The target is the C-terminal domain-containing protein of a bacterial tRNA (guanine-N(1)-)-methyltransferase, and the binder is a 68-residue minibinder.

Target sequence: MSTPVAVALVHYPIVDRRGDTVSTAVTNLDLHDIARTARTYGVDRFYVITPVVEQQTLVRRILAHWHEGHGAAYNPHRGEALSLIRVVASLDEALADWRSFAGPTAEPVLTGASRTDGIGVDACRALLDKIPLMLVFGTGWGLAPELFECGWKVLEPIRGRGVYNHLPVRAAAAIILDRLLGTSA

Starting binder: QTEAEKAAELEAQHNELTAMALKGATSEQLKARYNDFVENHTFSSEEDRQFHADHYEVLLGFIEDREQ

Folding the sequences together gives this model.
């Protein structure tokens, strides 16, 4: 019925506090919270992006635990949400997989709290009516600057009533998903 | 102890255990840290306690596979 939507959580390339490009660590809490939020809003896939093989292994153990292990017995709703997760090594791999599922017109939309540019929420909703989107979220201190040079669209930052704008990624994902996919009725 | 303080303690422990696992901690080190936390922490709910136990189990398995 509705146009497919993906969420991507990027652990590399990310900037640290000093502005250096780094890889950040996956966390069980981010995976569960974002997957549950994504499931609630009808997101079709949740990409977890890290080139670090050891961290890919950790994510796969998390998924197995809630699908097949003791976690599945105690809270099956977590397994349902985690079923959205795809672990890939790079954003390019995530986009290739997303286009194979959702069609060749699918495009990423980058996010970032420190951006001063980007399309508005209404424009992004209008775009989503026409093509599948992958909403791209950074960890750490944000997506590395080179990603913003790839010609992909950028969503305007979330703004509150004041100048403070340091939302944790779990909160940013929830707010953006609600603004783009939430219903008023 | 407030609910916000309990939540902050739990999240800090989740992150600490993950960091230990990724930085090469042994299974014995992880077990000791987990058991000390569980002995001293007041969980806000059974759901929080079970999720933390599941988190620990995943990390323990991850470490034990590396130790093989």
């Amino acid at each position: 019925m509705s146009t497919p939507v993906a969420v991507a959580l990027v652990h590399y390339p990310i900037v640290d506090r000093r502005g250096d490009t780094v890889s950040t660590a996956v966390t069980n809490l981010d995976l569960h919270d974002i997957a549950r939020t994504a499931r609630t809003y009808g997101v079709d896939r949740f990409y977890v992006i890290t080139p670090v093989v050891e961290q890919q292994t950790l994510v796969r153990r998390i998924l197995a635990h809630w699908h097949e292990g003791h976690g599945a017995a105690y809270n099956p709703h977590r397994g349902e949400a985690l079923s959205l997760i795809r672990v890939v090594a790079s954003l390019d791999e995530a986009l290739a997989d997303w286009r194979s599922f959702a069609g060749p017109t699918a495009e990423p939309v980058l996010t970032g709290a420190s951006r001063t540019d980007g399309i508005g929420v209404d424009a992004c909703r209008a775009l989503l009516d026409k093509i599948p989107l992958m909403l791209v979220f950074g960890t750490g201190w944000g997506l590395a600057p080179e990603l913003f040079e790839c010609g992909w669209k950028v969503l305007e930052p979330i703004r509150g009533r004041g100048v403070y704008n340091h939302l944790p990624v779990r909160a940013a994902a929830a707010i953006i998903l609600d603004r783009l996919l939430g219903t008023s009725a | 102890q407030t609910e916000a303080e309990k939540a902050a303690e739990l999240e800090a422990q989740h992150n600490e255990l993950t960091a230990m696992a990724l930085k090469g901690a042994t299974s014995e080190q992880l077990k000791a840290r987990y058991n000390d936390f569980v002995e001293n922490h007041t969980f806000s709910s059974e759901e929080d306690r079970q999720f933390h136990a599941d988190h620990y189990e995943v990390l323990l398995g991850f470490i034990e596979d590396r130790e093989q």

The binder lays its third helix across a mostly helical site. Along it, Phe51 meets target His32, Trp66 and Arg78, Val58 meets target Arg61, Ile62 and His65, and Phe62 covers target Glu54, Thr57, Leu58 and Arg61. From the first helix, Glu11 reaches target Leu29 and Arg170.

All structures and binding effects here are computed, and only experiments could confirm them. Each trial mutates the parent sequence, meaning the best binder so far.

Trial 1. What does Asp65Gln, in the third helix, do to binding?

Prediction: Computed affinity is essentially unchanged, and the parent sequence stays. The salt bridge to target Arg61 becomes a hydrogen bond, and binder Val58 gains contact with target Trp66. A neutral polar partner seems to serve this arginine adequately.

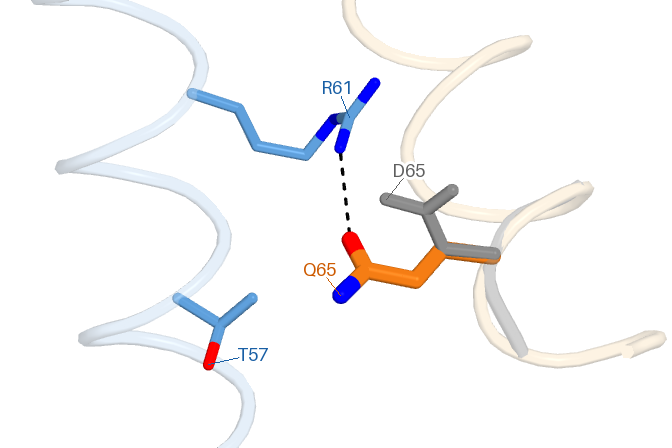
Asp65Gln near target Thr57 and Arg61, with the old side chain gray, the new one orange and target residues blue. Each close-up shows one of several predicted models, with close polar atoms joined by dashes; the description keeps to bonds found in a majority of the models.

Trial 2. How does Phe62Glu, in the same helix, fare?

Prediction: Predicted affinity falls sharply, and the mutation is dropped. The ring lay across target Glu54, Thr57, Leu58 and Arg61, whereas the variant has no reliable pose. Glutamate probably covers this patch poorly and brings negative charge near target Glu54.

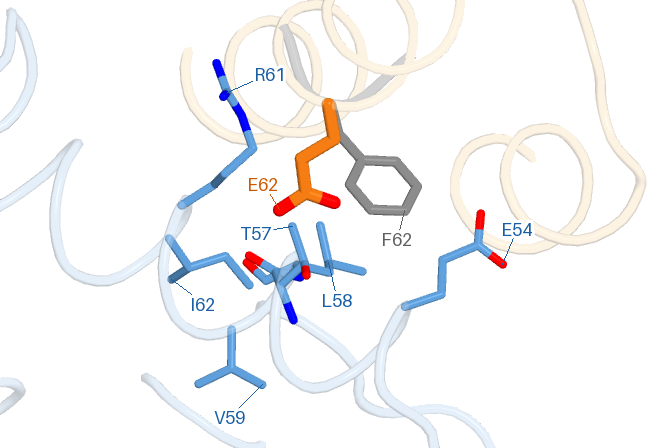
Phe62Glu, laid onto the earlier pose, with target Glu54, Thr57, Leu58 and Arg61.

Trial 3. What follows from Phe51Gln, earlier in that helix?

Prediction: It is predicted to impair binding severely and is discarded. Phenylalanine nestled against target His32, Trp66 and Arg78, but with glutamine the binder cannot be placed with confidence. A flexible amide is likely a poor substitute for a flat ring among aromatic neighbors.

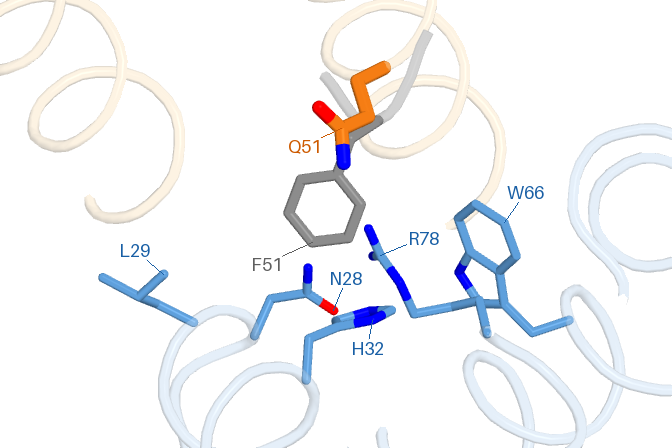
Phe51Gln with target His32, Trp66 and Arg78.

Trial 4. What happens with Asp54Arg and Phe62Arg together?

Prediction: The pair underperforms badly in silico and is not kept. Binder Asp54 had hydrogen-bonded to target His65 and touched Trp66, while binder Phe62 covered the patch around target Leu58. No dependable pose remains. Long, positive side chains may crowd the site or repel target Arg61 and Arg78, but their effects cannot be separated.

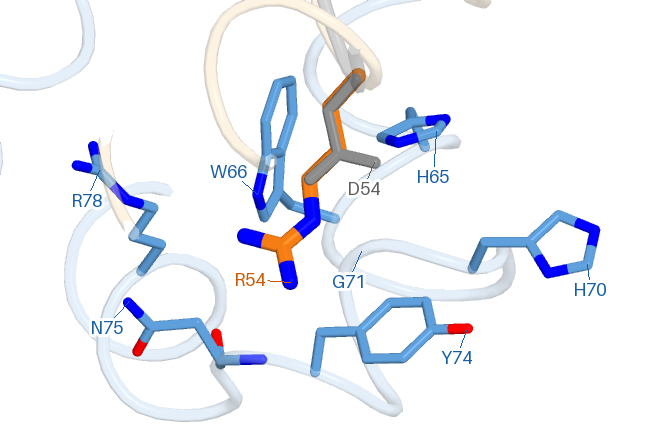
Asp54Arg, laid onto the earlier pose, with target His65, Trp66 and Arg78.

Trial 5. And Asp54Ser on its own?

Prediction: Predicted affinity rises, and this becomes the parent sequence. Serine keeps the hydrogen bond to target His65 and the contacts with His65 and Trp66, while binder Glu57 now rests against target His70. A small hydroxyl may supply the same bond without the cost of partly burying a charge.

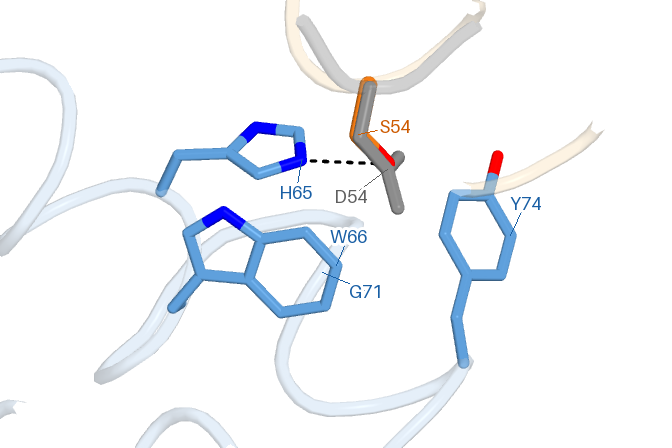
Asp54Ser beside target His65 and Trp66.

Trial 6. How do Glu57Arg and Phe62Asp combine?

Prediction: The variant is inferior by the score and is set aside. Arg57 still touches target His65 but loses glutamate's contact and hydrogen bond with His70. Asp62 forms a salt bridge with target Arg61 yet gives up the rest of the ring's patch, and binder Arg66 loses its bridge to target Glu54. The new ion pair apparently cannot offset these losses.

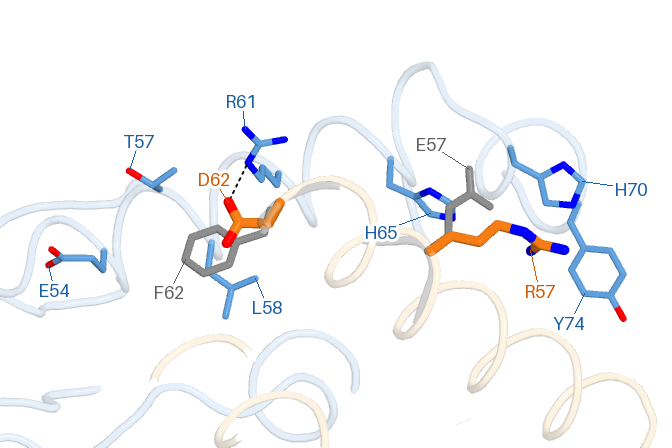
Glu57Arg and Phe62Asp with target Leu58, Arg61, His65 and His70.

Trial 7. What comes of Val58Tyr with Phe62Tyr, one helical turn apart?

Prediction: Modelled affinity falls steeply, so the parent sequence stands. Valine fitted against target Arg61, Ile62 and His65, beside the patch covered by binder Phe62, and the variant has no trustworthy pose. Tyrosine may be too bulky for valine's place, though this trial alone cannot assign the cause.

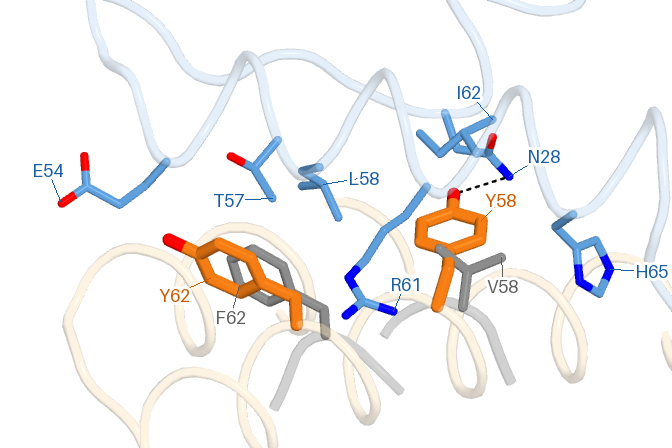
Val58Tyr and Phe62Tyr with target Leu58, Arg61, Ile62 and His65.

Trial 8. What is the effect of His55Ser with Asp65Gln?

Prediction: They are predicted to impair binding greatly and are dropped. Ser55 still hydrogen-bonds to target Asn28 but lacks histidine's packing against it. Gln65 again hydrogen-bonds to target Arg61, and binder Glu57 loses its packing against target His70. Since Asp65Gln was neutral in the starting design, the missing histidine ring is the likelier cause.

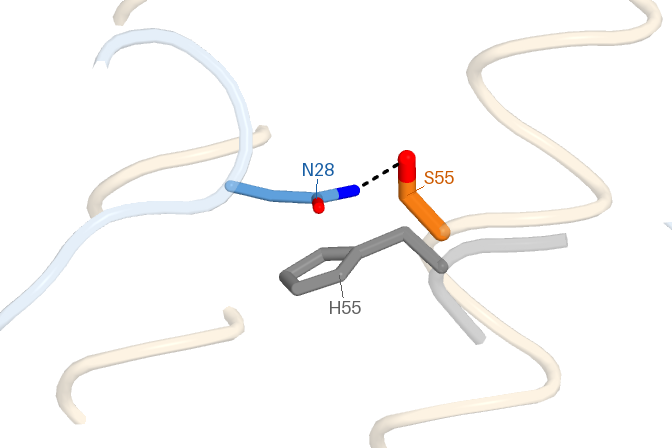
His55Ser beside target Asn28.

Trial 9. How does the binder respond to Glu57Leu and Asp65Trp?

Prediction: It underperforms in silico, and neither mutation is kept. Leu57 makes no lasting contact where glutamate engaged target His65 and His70. Trp65 lies against target Thr57 and Arg61 in place of the salt bridge, and binder Glu47 loses its bridge to target Arg78. The added nonpolar surface seems not to repay the lost polar contacts.

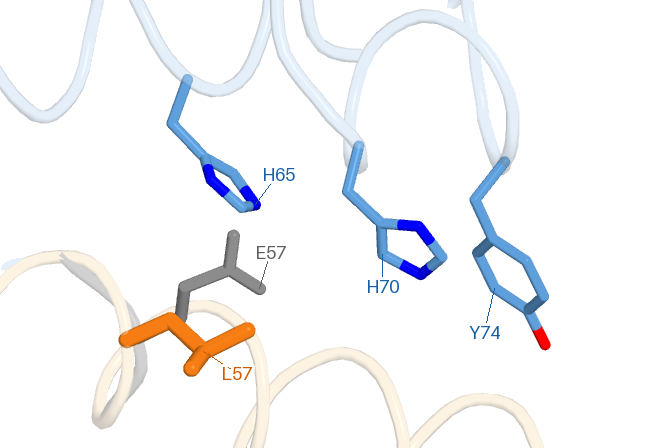
Glu57Leu with target His65, His70 and Tyr74.

Trial 10. What about Phe51Val?

Prediction: Predicted affinity falls a long way, leaving the parent sequence in place. The ring reached target Leu29, His32, Trp66 and Arg78, while valine only grazes the last two. Binder His55 also loses its hydrogen bond to target Asn28, and binder Glu57 its packing against target His65 and His70. Together with the glutamine result, this suggests that the position needs size and shape as well as hydrophobicity.

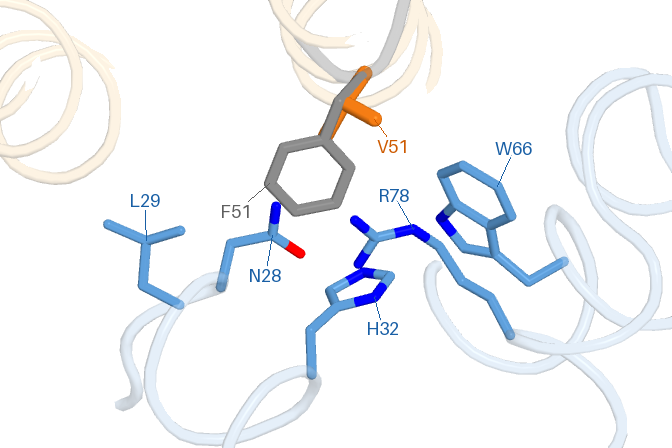
Phe51Val with target Leu29, His32, Trp66 and Arg78.

Trial 11. What does the charge reversal Arg49Glu, in the third helix, bring?

Prediction: It is predicted to improve binding and joins the parent sequence. Neither side chain has a stable contact with the target, and binder Glu47 actually loses its salt bridge to target Arg78. The contacts do not explain the gain.

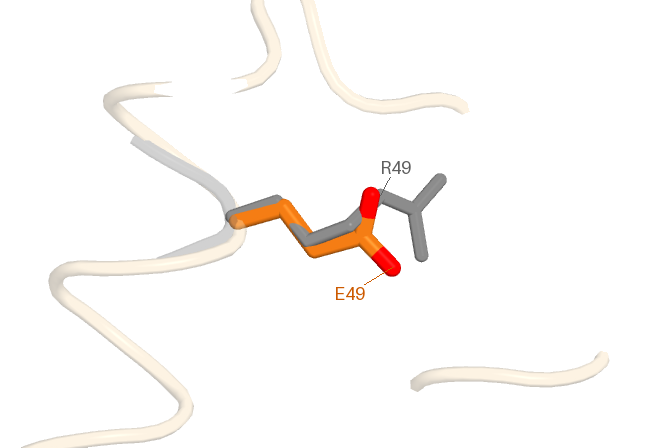
Arg49Glu, with no target residue close enough to draw.

Trial 12. How does Thr2Ser, in the loop at the binder's N-terminus, compare?

Prediction: It is level by the score and is not adopted. Neither residue engages the target. The bridge from binder Glu47 to target Arg78 returns, without evident benefit.

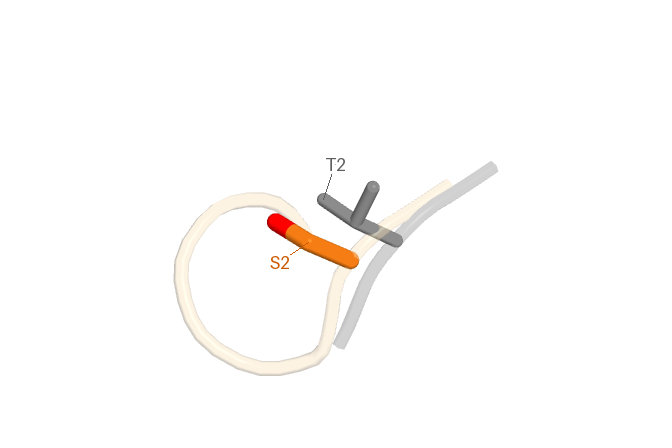
Thr2Ser, with no target residue near enough to show.

Trial 13. What if Thr2Ser is paired with Glu47Asp, in the third helix?

Prediction: Computed affinity falls, so the pair is discarded. Ser2 still makes no lasting contact. Glu47 only brushed target Asn75 and Arg78, and the shorter aspartate hydrogen-bonds to target Tyr74 instead. Thr2Ser alone was neutral, which hints at the aspartate in this setting, but the contacts offer no clear reason.

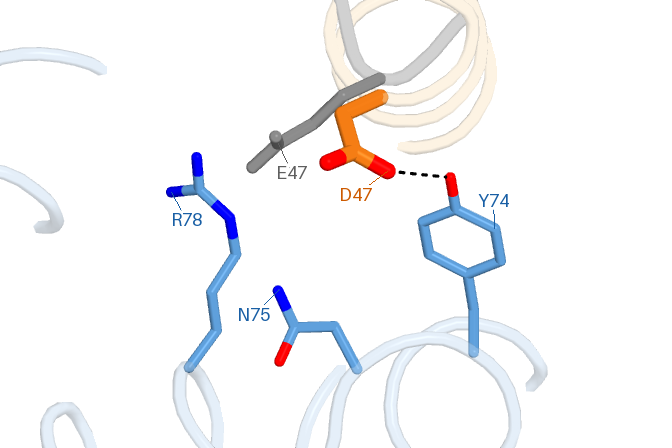
Glu47Asp with target Tyr74, Asn75 and Arg78.

Trial 14. And Glu47Asp with His52Leu, in the same helix?

Prediction: This pair outperforms the parent sequence in silico, and both mutations are carried forward. Asp47 now makes a salt bridge to target Arg78, which glutamate only skimmed, and binder Phe51 gains contact with target Asn28. Position 52 has no stable target contact before or after. Leucine may help the helix settle, but neither mutation can be credited alone.

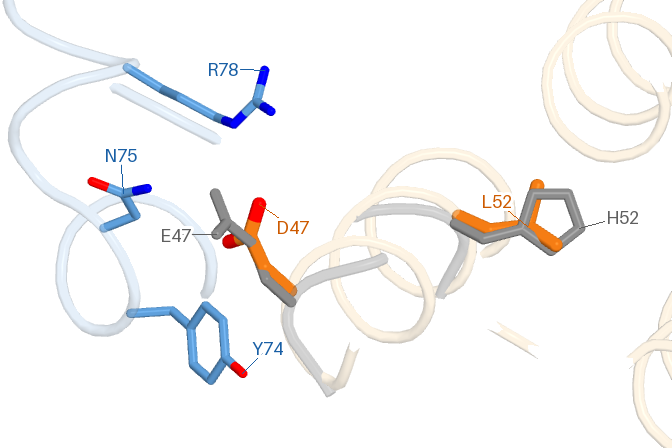
Glu47Asp and His52Leu with target Tyr74, Asn75 and Arg78.

Trial 15. What does Phe62Tyr do by itself?

Prediction: Predicted affinity holds about steady, and the parent sequence is retained. Tyrosine keeps contact with target Thr57 and Arg61 but not Glu54 or Leu58, and binder Arg66 loses its bridge to target Glu54. Either ring seems acceptable, which points to Val58Tyr as the likelier problem in trial 7.

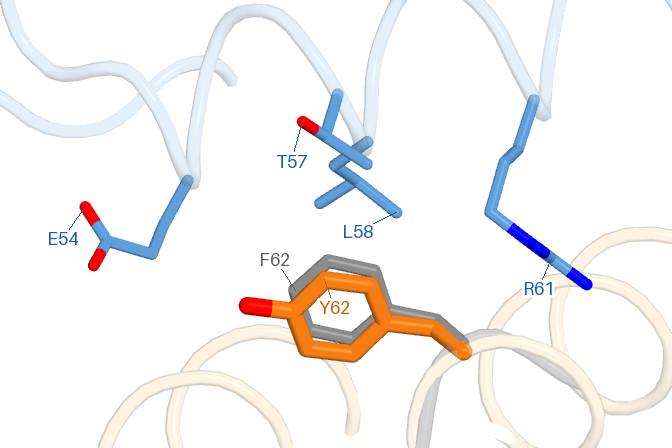
Phe62Tyr with target Glu54, Thr57, Leu58 and Arg61.

Trial 16. How do Glu11Lys, in the first helix, and Leu59Thr, in the third, fare?

Prediction: The variant ties in silico and is not adopted. Lys11 still touches target Leu29 but puts positive charge near Arg170, where glutamate had a salt bridge. Thr59 scarcely reaches leucine's partner, target Leu58. Contacts from binder Phe51 to target Asn28 and binder Arg66 to target Glu54 also vanish. These interactions may simply contribute little.

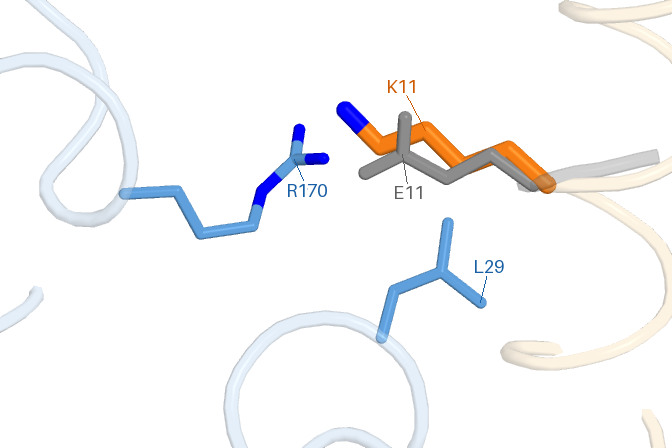
Glu11Lys with target Leu29 and Arg170.

The best design overall comes from trial 14 and carries Glu47Asp, Arg49Glu, His52Leu and Asp54Ser. Its predicted affinity is far above the starting design's, and its interface is modelled with confidence.

Final binder: QTEAEKAAELEAQHNELTAMALKGATSEQLKARYNDFVENHTFSSEDDEQFLASHYEVLLGFIEDREQ

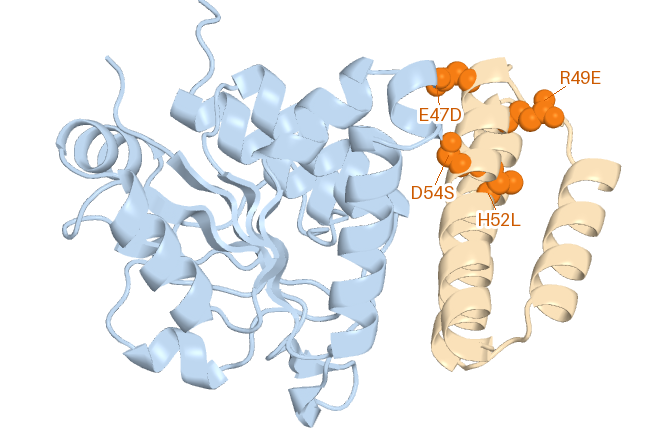
The final complex, with the target pale blue, the binder pale orange and the side chains that differ from the start as orange spheres.

The predictions favor a binder whose third helix carries the interface, with phenylalanine at position 51 against target His32, Trp66 and Arg78, and an aromatic ring at 62 over target Thr57 and Arg61. Between them, they favor a small serine at binder position 54, hydrogen-bonded to target His65. Paired mutations suggest, less firmly, keeping binder His55 against target Asn28, Glu57 by target His70, and a compact Val58. Binder Asp47 is favored in company with Leu52, and Glu49 helps for reasons the contacts leave open.

The changes to avoid are a smaller or polar residue at binder position 51, a charge at 62, and probably bulk at 54 or 58. The salt bridges to target Glu54, Arg61 and Arg170 appear more expendable, and the predictions give no support for trading a well-seated ring for an ion pair.